Target, D-fructose-6-phosphate amidotransferase: MVALRETFSLPTFRPWRRKQRNGPRSEHRRENVAAYIVVDSAVHDLESFKAYSERVGAVLEAHGGKPIAVAEPEHLEGQWFPSRVVILEFPDEEAARGWYNSSEYQEIIPLRQRAAEDGLVLVRGL

Starting nanobody, numbered sequentially along its chain: QVQLVESGGGLVQPGGSLRLSCAASGSTLRVVRSGWYRQAPGKQRELVAHISSDGSTNYADSVKGRFTISRDNAKNTVYLQMNSLKPEDTAVYYCNERRAAPLPGYPGIFVILVSWGQGTQVTVSS

Co-folded model of the target and the binder:
């Protein structure tokens, strides 16, 4: 059965405040900014999802990724109704892309896609 | 394994009413959200309404004021009261439930399971 995806609306957000510089000056390069993979998922094939879950942890760790949130989100407003949100943190955007595009991850993607109604996005941090 | 059975569909004249029921059996897992979707021939399945575990509801714009979703937790049943029916409401109506479940073999890890009923036909015609 082909799962129906729920309609998404972009959340409304306030204009961004620029960060003030008020500490020791840093020579850190901008590419050291953390990056995040945000996942919304609902599972309809638990065995395929379990198979994915057994393999994804090692692939994440090899690319420096780690889960920093796994939750049933509390709905506050709007027409976005995620079921289960996972936030994965990576050292930078290159690491997140490296993970997603790796042969190891691409090999297990069919297990996830078969098992779940899901979406993934990459978000660069500040 | 949860089983969802829809009933209450049928043929009705424009301006008429129908009440759909979706009875769930085979699971005691916590219900996160229950919903109704519909699919007309040649179209994608679309959300009609859903009701969250806290009782909050959401409706597609095309049905607001005409349709009412409700849930009877004691009967494990979700309803869709459809009033002032129009030919455009003709579709197969599917119920759907999302429930929190543990991942077998991994205590403390949860997933959101999504289940679909097989659908009930609603036809609004002169």
């Amino acid at each position: 059965m082909v799962a129906l995806r729920e309609t998404f609306s972009l959340p409304t957000f306030r204009p961004w405040r620029r960060k003030q510089r008020n500490g020791p000056r840093s020579e850190h390069r901008r590419e050291n900014v953390a990056a995040y993979i945000v996942v919304d998922s609902a599972v309809h094939d638990l065995e395929s999802f379990k198979a994915y879950s057994e393999r994804v942890g090692a692939v994440l760790e090899a690319h420096g990724g780690k889960p920093i949130a796994v939750a049933e989100p509390e709905h506050l407003e709007g027409q976005w109704f995620p079921s289960r949100v996972v936030i994965l943190e990576f050292p930078d955007e290159e690491a997140a892309r490296g993970w997603y595009n790796s042969s190891e991850y691409q090999e297990i993607i069919p297990l996830r896609q078969r098992a779940a109604e899901d979406g993934l996005v990459l978000v660069r941090g500040l | 394994q949860v089983q969802l059975v829809e009933s209450g569909g049928g043929l009705v004249q424009p301006g008429g009413s129908l009440r759909l029921s979706c009875a769930a059996s085979g699971s005691t897992l916590r219900v996160v959200r229950s919903g109704w979707y519909r699919q007309a021939p040649g179209k994608q399945r679309e959300l009609v309404a859903h009701i969250s575990s806290d009782g909050s509801t959401n409706y597609a714009d095309s049905v607001k004021g005409r349709f009412t979703i409700s849930r009877d937790n004691a009967k494990n049943t979700v309803y869709l009261q459809m009033n002032s029916l129009k030919p455009e409401d003709t579709a197969v109506y599917y119920c759907n439930e999302r429930r929190a479940a543990p991942l077998p073999g991994y205590p403390g890890i949860f997933v959101i399971l999504v289940s679909w009923g097989q659908g009930t036909q609603v036809t609004v015609s002169s």

All structures and binding effects described here were predicted by computation, and none were measured.

## Trial 1: N58T, L103D, L113W

Together, the binder substitutions N58T, L103D and L113W were predicted to decrease affinity sharply, and the variant had no reliable pose. In CDR2, N58 had hydrogen-bonded to target Q79 and packed against F81. In CDR3, L103 had grazed the target helix around L46 and F49, and L113 had rested on V43 and L46. A charge or a bulky ring may have suited that greasy patch poorly, but no single substitution could be blamed.

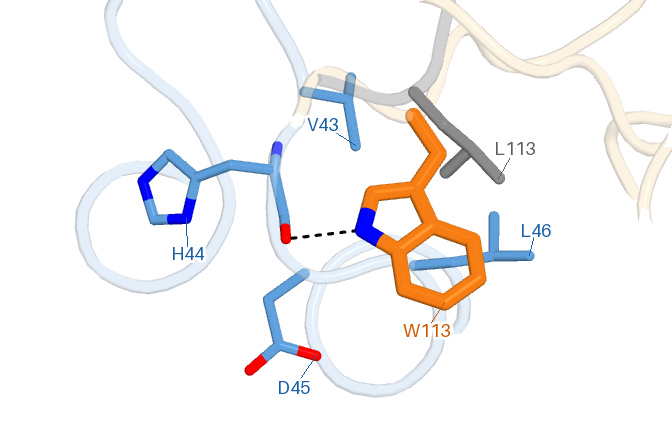
L113W near target V43 and L46, with the old side chain in gray, the new one in orange and target residues in blue. Dashes in these pictures mark polar contacts in a single prediction; the text goes by what most predictions agree on, which may be fewer bonds.

## Trial 2: R98N, Y106N, F110Y

With R98N, Y106N and F110Y in CDR3, the binder's hold was predicted to loosen. R98 had formed salt bridges with target E6 and E117 and a hydrogen bond to S83, whereas neutral N98 hydrogen-bonded to E72. Y106 had packed against target E54, but N106 only brushed S53. F110 had lain across target V70, A71, E72 and R84, while Y110 hardly reached R84. Because the pose also shifted, these losses could not be assigned separately, and the starting design was kept.

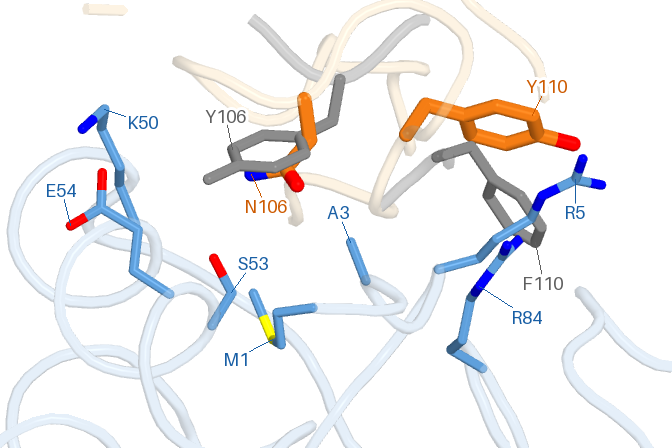
F110Y and Y106N, with target residues including S53, E54 and R84.

## Trial 3: L103I

The L103I variant had far lower predicted affinity than the starting design and no dependable pose. Binder L103 had made only glancing contact with target L46, F49, K50 and S53, which did not explain so large an effect. Isoleucine branches closer to the backbone than leucine, so it may have disturbed the shape of CDR3.

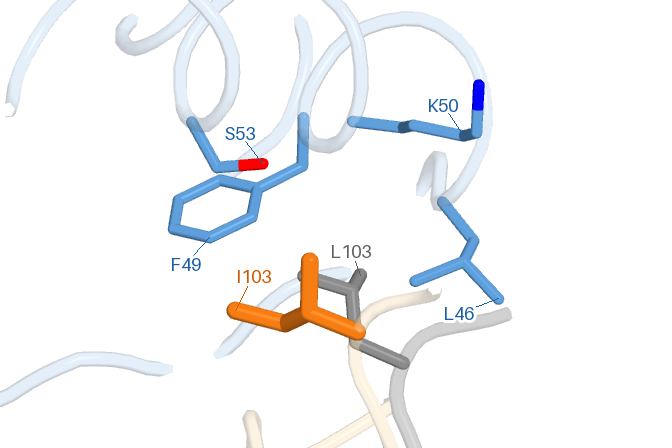
L103I beside target L46, F49, K50 and S53.

## Trial 4: N58Y

All told, the N58Y variant was predicted to bind more strongly, and it became the best design so far. Like the asparagine, tyrosine hydrogen-bonded to target Q79 and packed against F81, but it also packed against Q79 itself. Binder framework residue L47 gained contact with F81 too. The ring probably covered more of this target loop while preserving a polar group for hydrogen bonding.

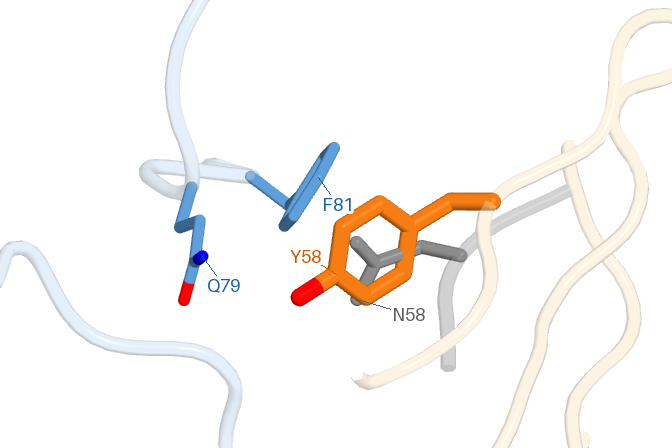
N58Y with target Q79 and F81.

## Trial 5: V32R

In CDR1, V32R left predicted affinity about unchanged and was not kept. Valine had packed against target E72, and arginine added a salt bridge to that packing. However, binder R30 lost its own bridge to E72, R33 lost its hydrogen bond to the target F81 backbone, and R98 lost its bridge to target E117. The new charge pair seemed to replace existing interactions with little net benefit.

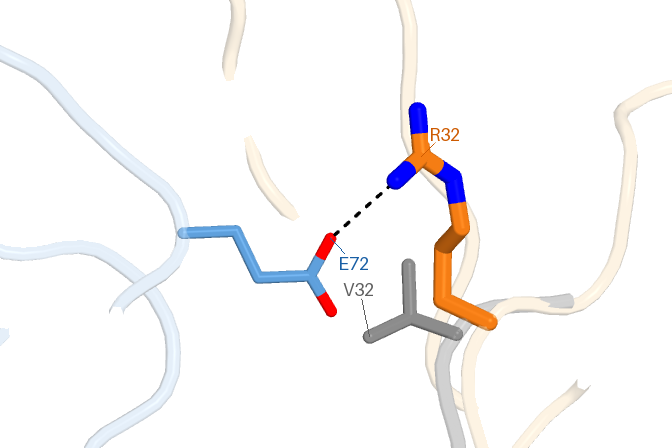
V32R with target E72.

## Trial 6: I112T

With I112T in CDR3, the binder's grip was expected to loosen greatly. Threonine preserved the backbone-to-backbone hydrogen bond with target V43 but lost isoleucine's packing against S83 and R84. Binder R30, R33 and Y58 also lost contacts. Backbone pairing alone was apparently insufficient, and the smaller, more polar side chain probably left the neighboring target surface poorly covered.

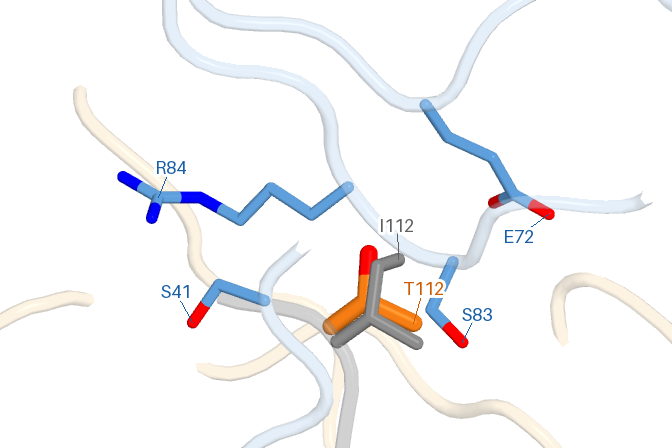
I112T with target S41, E72, S83 and R84.

## Trial 7: P104I

Predicted affinity for the P104I variant fell far below that of the best design so far. This CDR3 proline had packed against target L46 and K50, and isoleucine retained only K50. The pose shifted, bringing binder L113 and V114 against target H44 while L103, Y106 and F110 lost packing on K50, E54 and V70, respectively. Proline restricts the backbone, so it may have held the loop in a shape that served its neighbors.

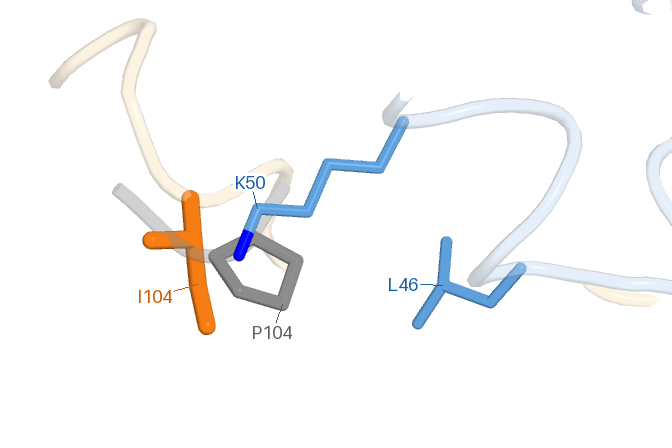
P104I beside target L46 and K50.

## Trial 8: Y106H, V111L, V114T

Overall, the variant with Y106H, V111L and V114T was predicted to bind much more weakly, and no trustworthy pose emerged. Binder Y106 had packed against target E54, and V111 against V43 and F49. V114 had touched target A42 and E117 while pairing its backbone with V43. Leucine may have crowded a site that fitted valine, or threonine may have been too polar, but the substitutions were not tested separately.

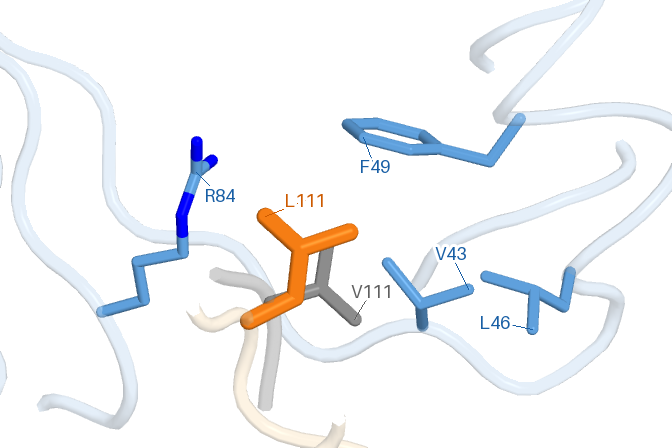
V111L laid onto the earlier design's pose, with target V43, L46, F49 and R84.

## Trial 9: R33I, I112L, L113F

Within the binder, R33I, I112L and L113F together caused a steep drop in predicted affinity, leaving the pose unresolved. R33 in CDR1 had packed against target F81 and hydrogen-bonded to its backbone, a bond that an isoleucine side chain cannot make. Binder I112 and L113 had lain along target V43, reaching S83 and R84 on one side and L46 on the other. Both stayed hydrophobic but changed shape, so either poor fit or the loss of arginine could have mattered.

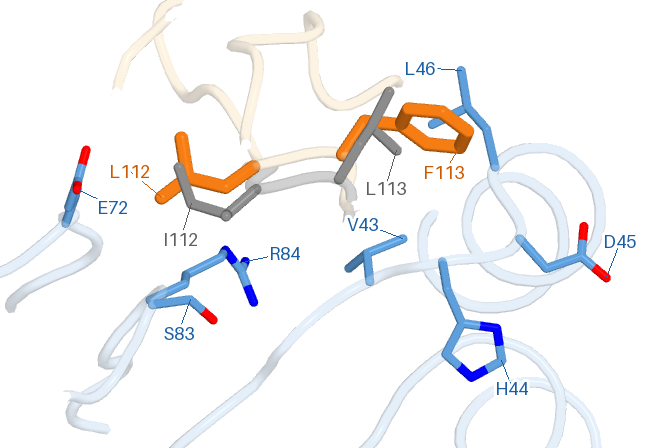
I112L and L113F, with target residues including V43, L46, S83 and R84.

## Trial 10: V32R, L113V

With V32R and L113V present, the binder's hold was predicted to stay about the same, and neither was carried forward. R32 again bridged to target E72 as binder R30 let go, and Y58 lost its hydrogen bond to target Q79. The shorter V113 kept its packing on target L46 but not on V43. Since V32R alone had made little difference, valine appeared to be tolerated at 113 in this setting.

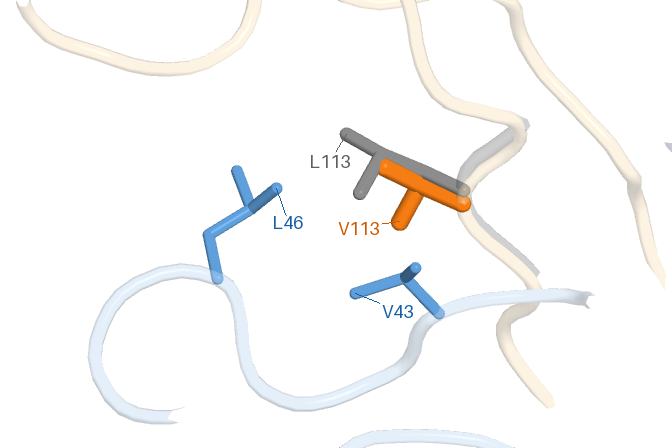
L113V with target V43 and L46.

## Trial 11: H50N, Y58I, V111D

The variant carrying H50N, Y58I and V111D had much lower predicted affinity than the best design so far, with no credible pose. In CDR2, H50 and Y58 had both packed against target F81, and Y58 had hydrogen-bonded to Q79. Binder V111 had sat against target V43 and F49, where burying an aspartate would be costly. That was a plausible cause, though the removal of the CDR2 rings could also have contributed.

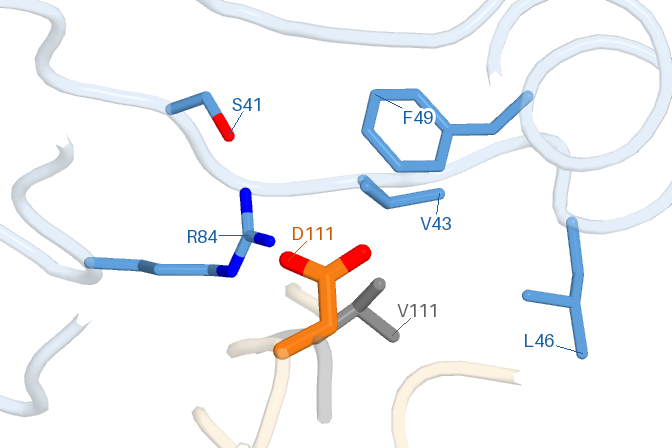
V111D laid onto the earlier design's pose, near target V43, L46 and F49.

## Trial 12: V32R, S53D, P107I

Taken together, V32R, S53D and P107I were predicted to strengthen binding, and all were carried forward. R32 added its salt bridge to target E72, while CDR2 position 53 made no consistent contact as either serine or aspartate. In CDR3, P107 had also lacked a lasting contact, but I107 packed against target V56, L60 and V86, a hydrophobic patch between helix and strand.

The pose shifted as well. Binder R33 bridged to target E72, H50 hydrogen-bonded to H75, and the L47 backbone bonded to Q79. In exchange, binder R30 lost target E72, R33 lost its bond to the F81 backbone, and Y58 lost its bond to Q79. The new hydrophobic packing was a likely contributor to the gain, but P107I was never tested alone.

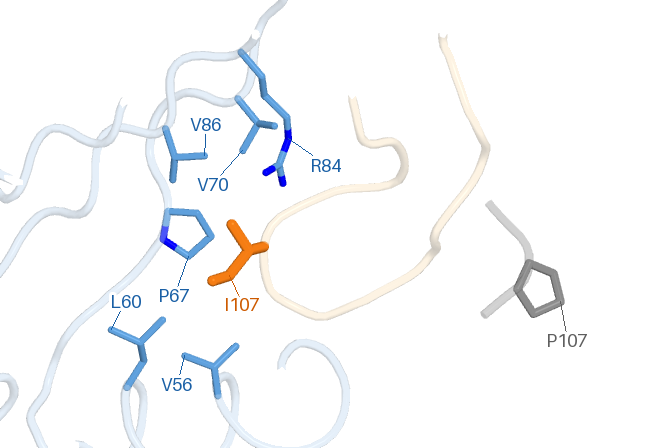
P107I with the old binder laid onto the new pose, near target V56, L60 and V86.

## Trial 13: Y58S

In CDR2, Y58S decreased predicted affinity severely. In the shifted pose, Y58 had packed against target H75 and hydrogen-bonded to the G78 backbone, whereas serine made no stable contact. Binder R33 also lost its interactions with target E72 and F81, and H50 lost its bond to H75. A hydroxyl on so short a side chain apparently could not replace tyrosine's reach and ring.

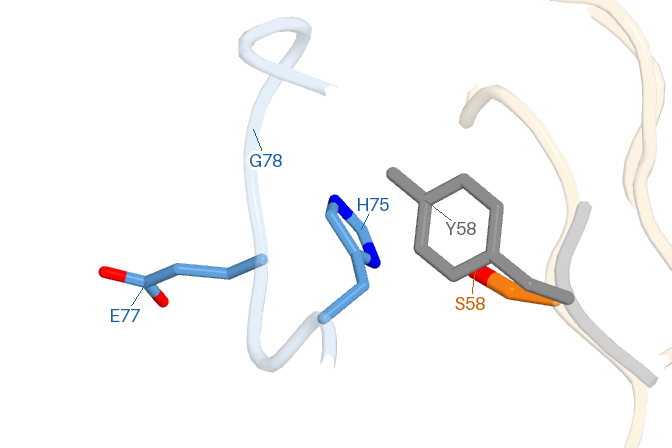
Y58S with target H75, E77 and G78.

## Trial 14: L113N

Once L113N was introduced, the binder's hold was expected to become far looser. Asparagine still touched target L46 and gained a hydrogen bond to the V43 backbone, but it lost leucine's packing on V43. Valine had lost that packing too in trial 10, with little effect. Polarity was therefore the likelier problem, since an amide gives up favorable contact with water to sit on a hydrophobic surface.

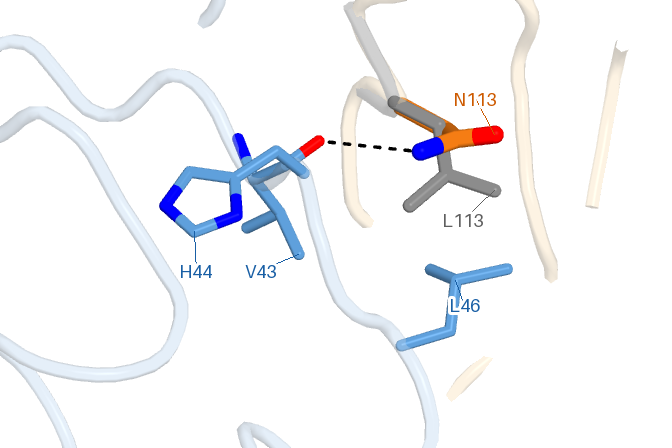
L113N with target V43, H44 and L46.

## Trial 15: R32I, I107L, L113V

Compared with the best design so far, the variant with R32I, I107L and L113V had far lower predicted affinity. I32 packed against target E72 but could not form a salt bridge. L107 kept target L60 and gained P67 and a backbone hydrogen bond to R84, but lost V56 and V86. V113 only skimmed target V43 and L46. Binder R33, L47 and H50 also lost contacts with the target loop from H75 to F81. Several modest losses may have added up, although their shares were unknown.

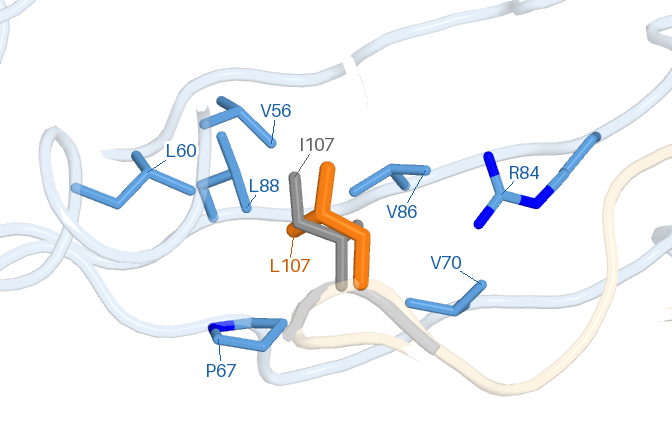
I107L among target residues including V56, L60, P67 and V86.

## Trial 16: I109G, F110Y

On balance, the variant with I109G and F110Y in CDR3 was predicted to bind more strongly, and both were kept. I109 had made no persistent contact, and glycine just brushed target R84. Like phenylalanine, Y110 packed against target V70 and R84 and bonded to R84 through its backbone, but it touched E72 in place of A71. Binder Y106 moved from target G57, L60 and P67 onto F49, S53 and V56.

Glycine's flexibility may have let the loop settle differently, and tyrosine's hydroxyl may have suited the polar surroundings of target E72. Neither was tested alone, and F110Y had also appeared in the variant predicted to be weaker in trial 2.

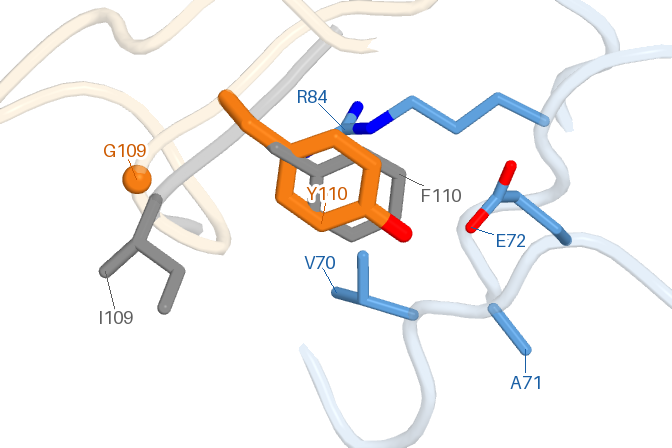
F110Y and I109G with target V70, A71, E72 and R84.

## The resulting design and the target's preferences

The best design overall came from trial 16 and differed from the start by V32R, S53D, N58Y, P107I, I109G and F110Y. Its predicted binding was far stronger, and its interface was modelled with confidence.

Final sequence: QVQLVESGGGLVQPGGSLRLSCAASGSTLRVRRSGWYRQAPGKQRELVAHISDDGSTYYADSVKGRFTISRDNAKNTVYLQMNSLKPEDTAVYYCNERRAAPLPGYIGGYVILVSWGQGTQVTVSS

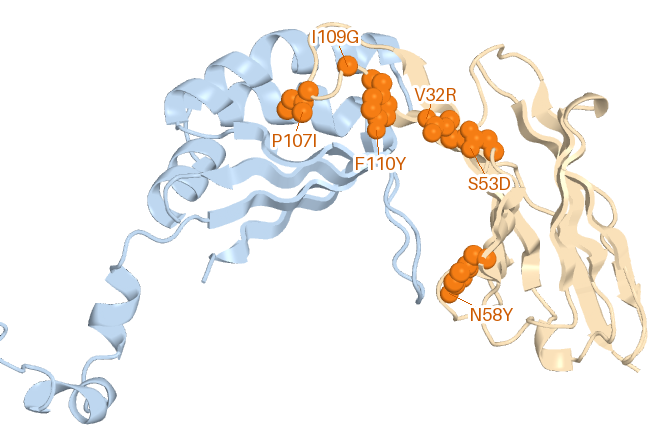
The final complex, with the target in pale blue, the binder in pale orange and the side chains that differ from the start as orange spheres.

The predictions favored a hydrophobic CDR3 stretch along the target strand at V43. Binder I112 and V114 paired their backbones with V43, V111 covered V43 and F49, and L113 covered V43 and L46. Nonpolar side chains suited this stretch, with isoleucine at 112 also packing on target R84. Further along the target, binder L103 and Y106 lay against the helix from L46 to V56, I107 reached P67, and an aromatic ring at 110 covered V70, E72 and R84.

At the target loop from E72 to S83, the predictions favored large side chains able both to pack and to make polar contacts. Binder Y58 had the clearest support, alongside H50 at target H75 and R33 and R98 around F81. Binder R32 paired with target E72, although that salt bridge brought no evident gain when introduced alone.

The predictions argued against polar replacements at binder 112 and 113, a small side chain at 58, and isoleucine in place of L103 or P104. A new hydrogen bond or salt bridge was not enough when it came at the cost of hydrophobic fit or neighboring contacts.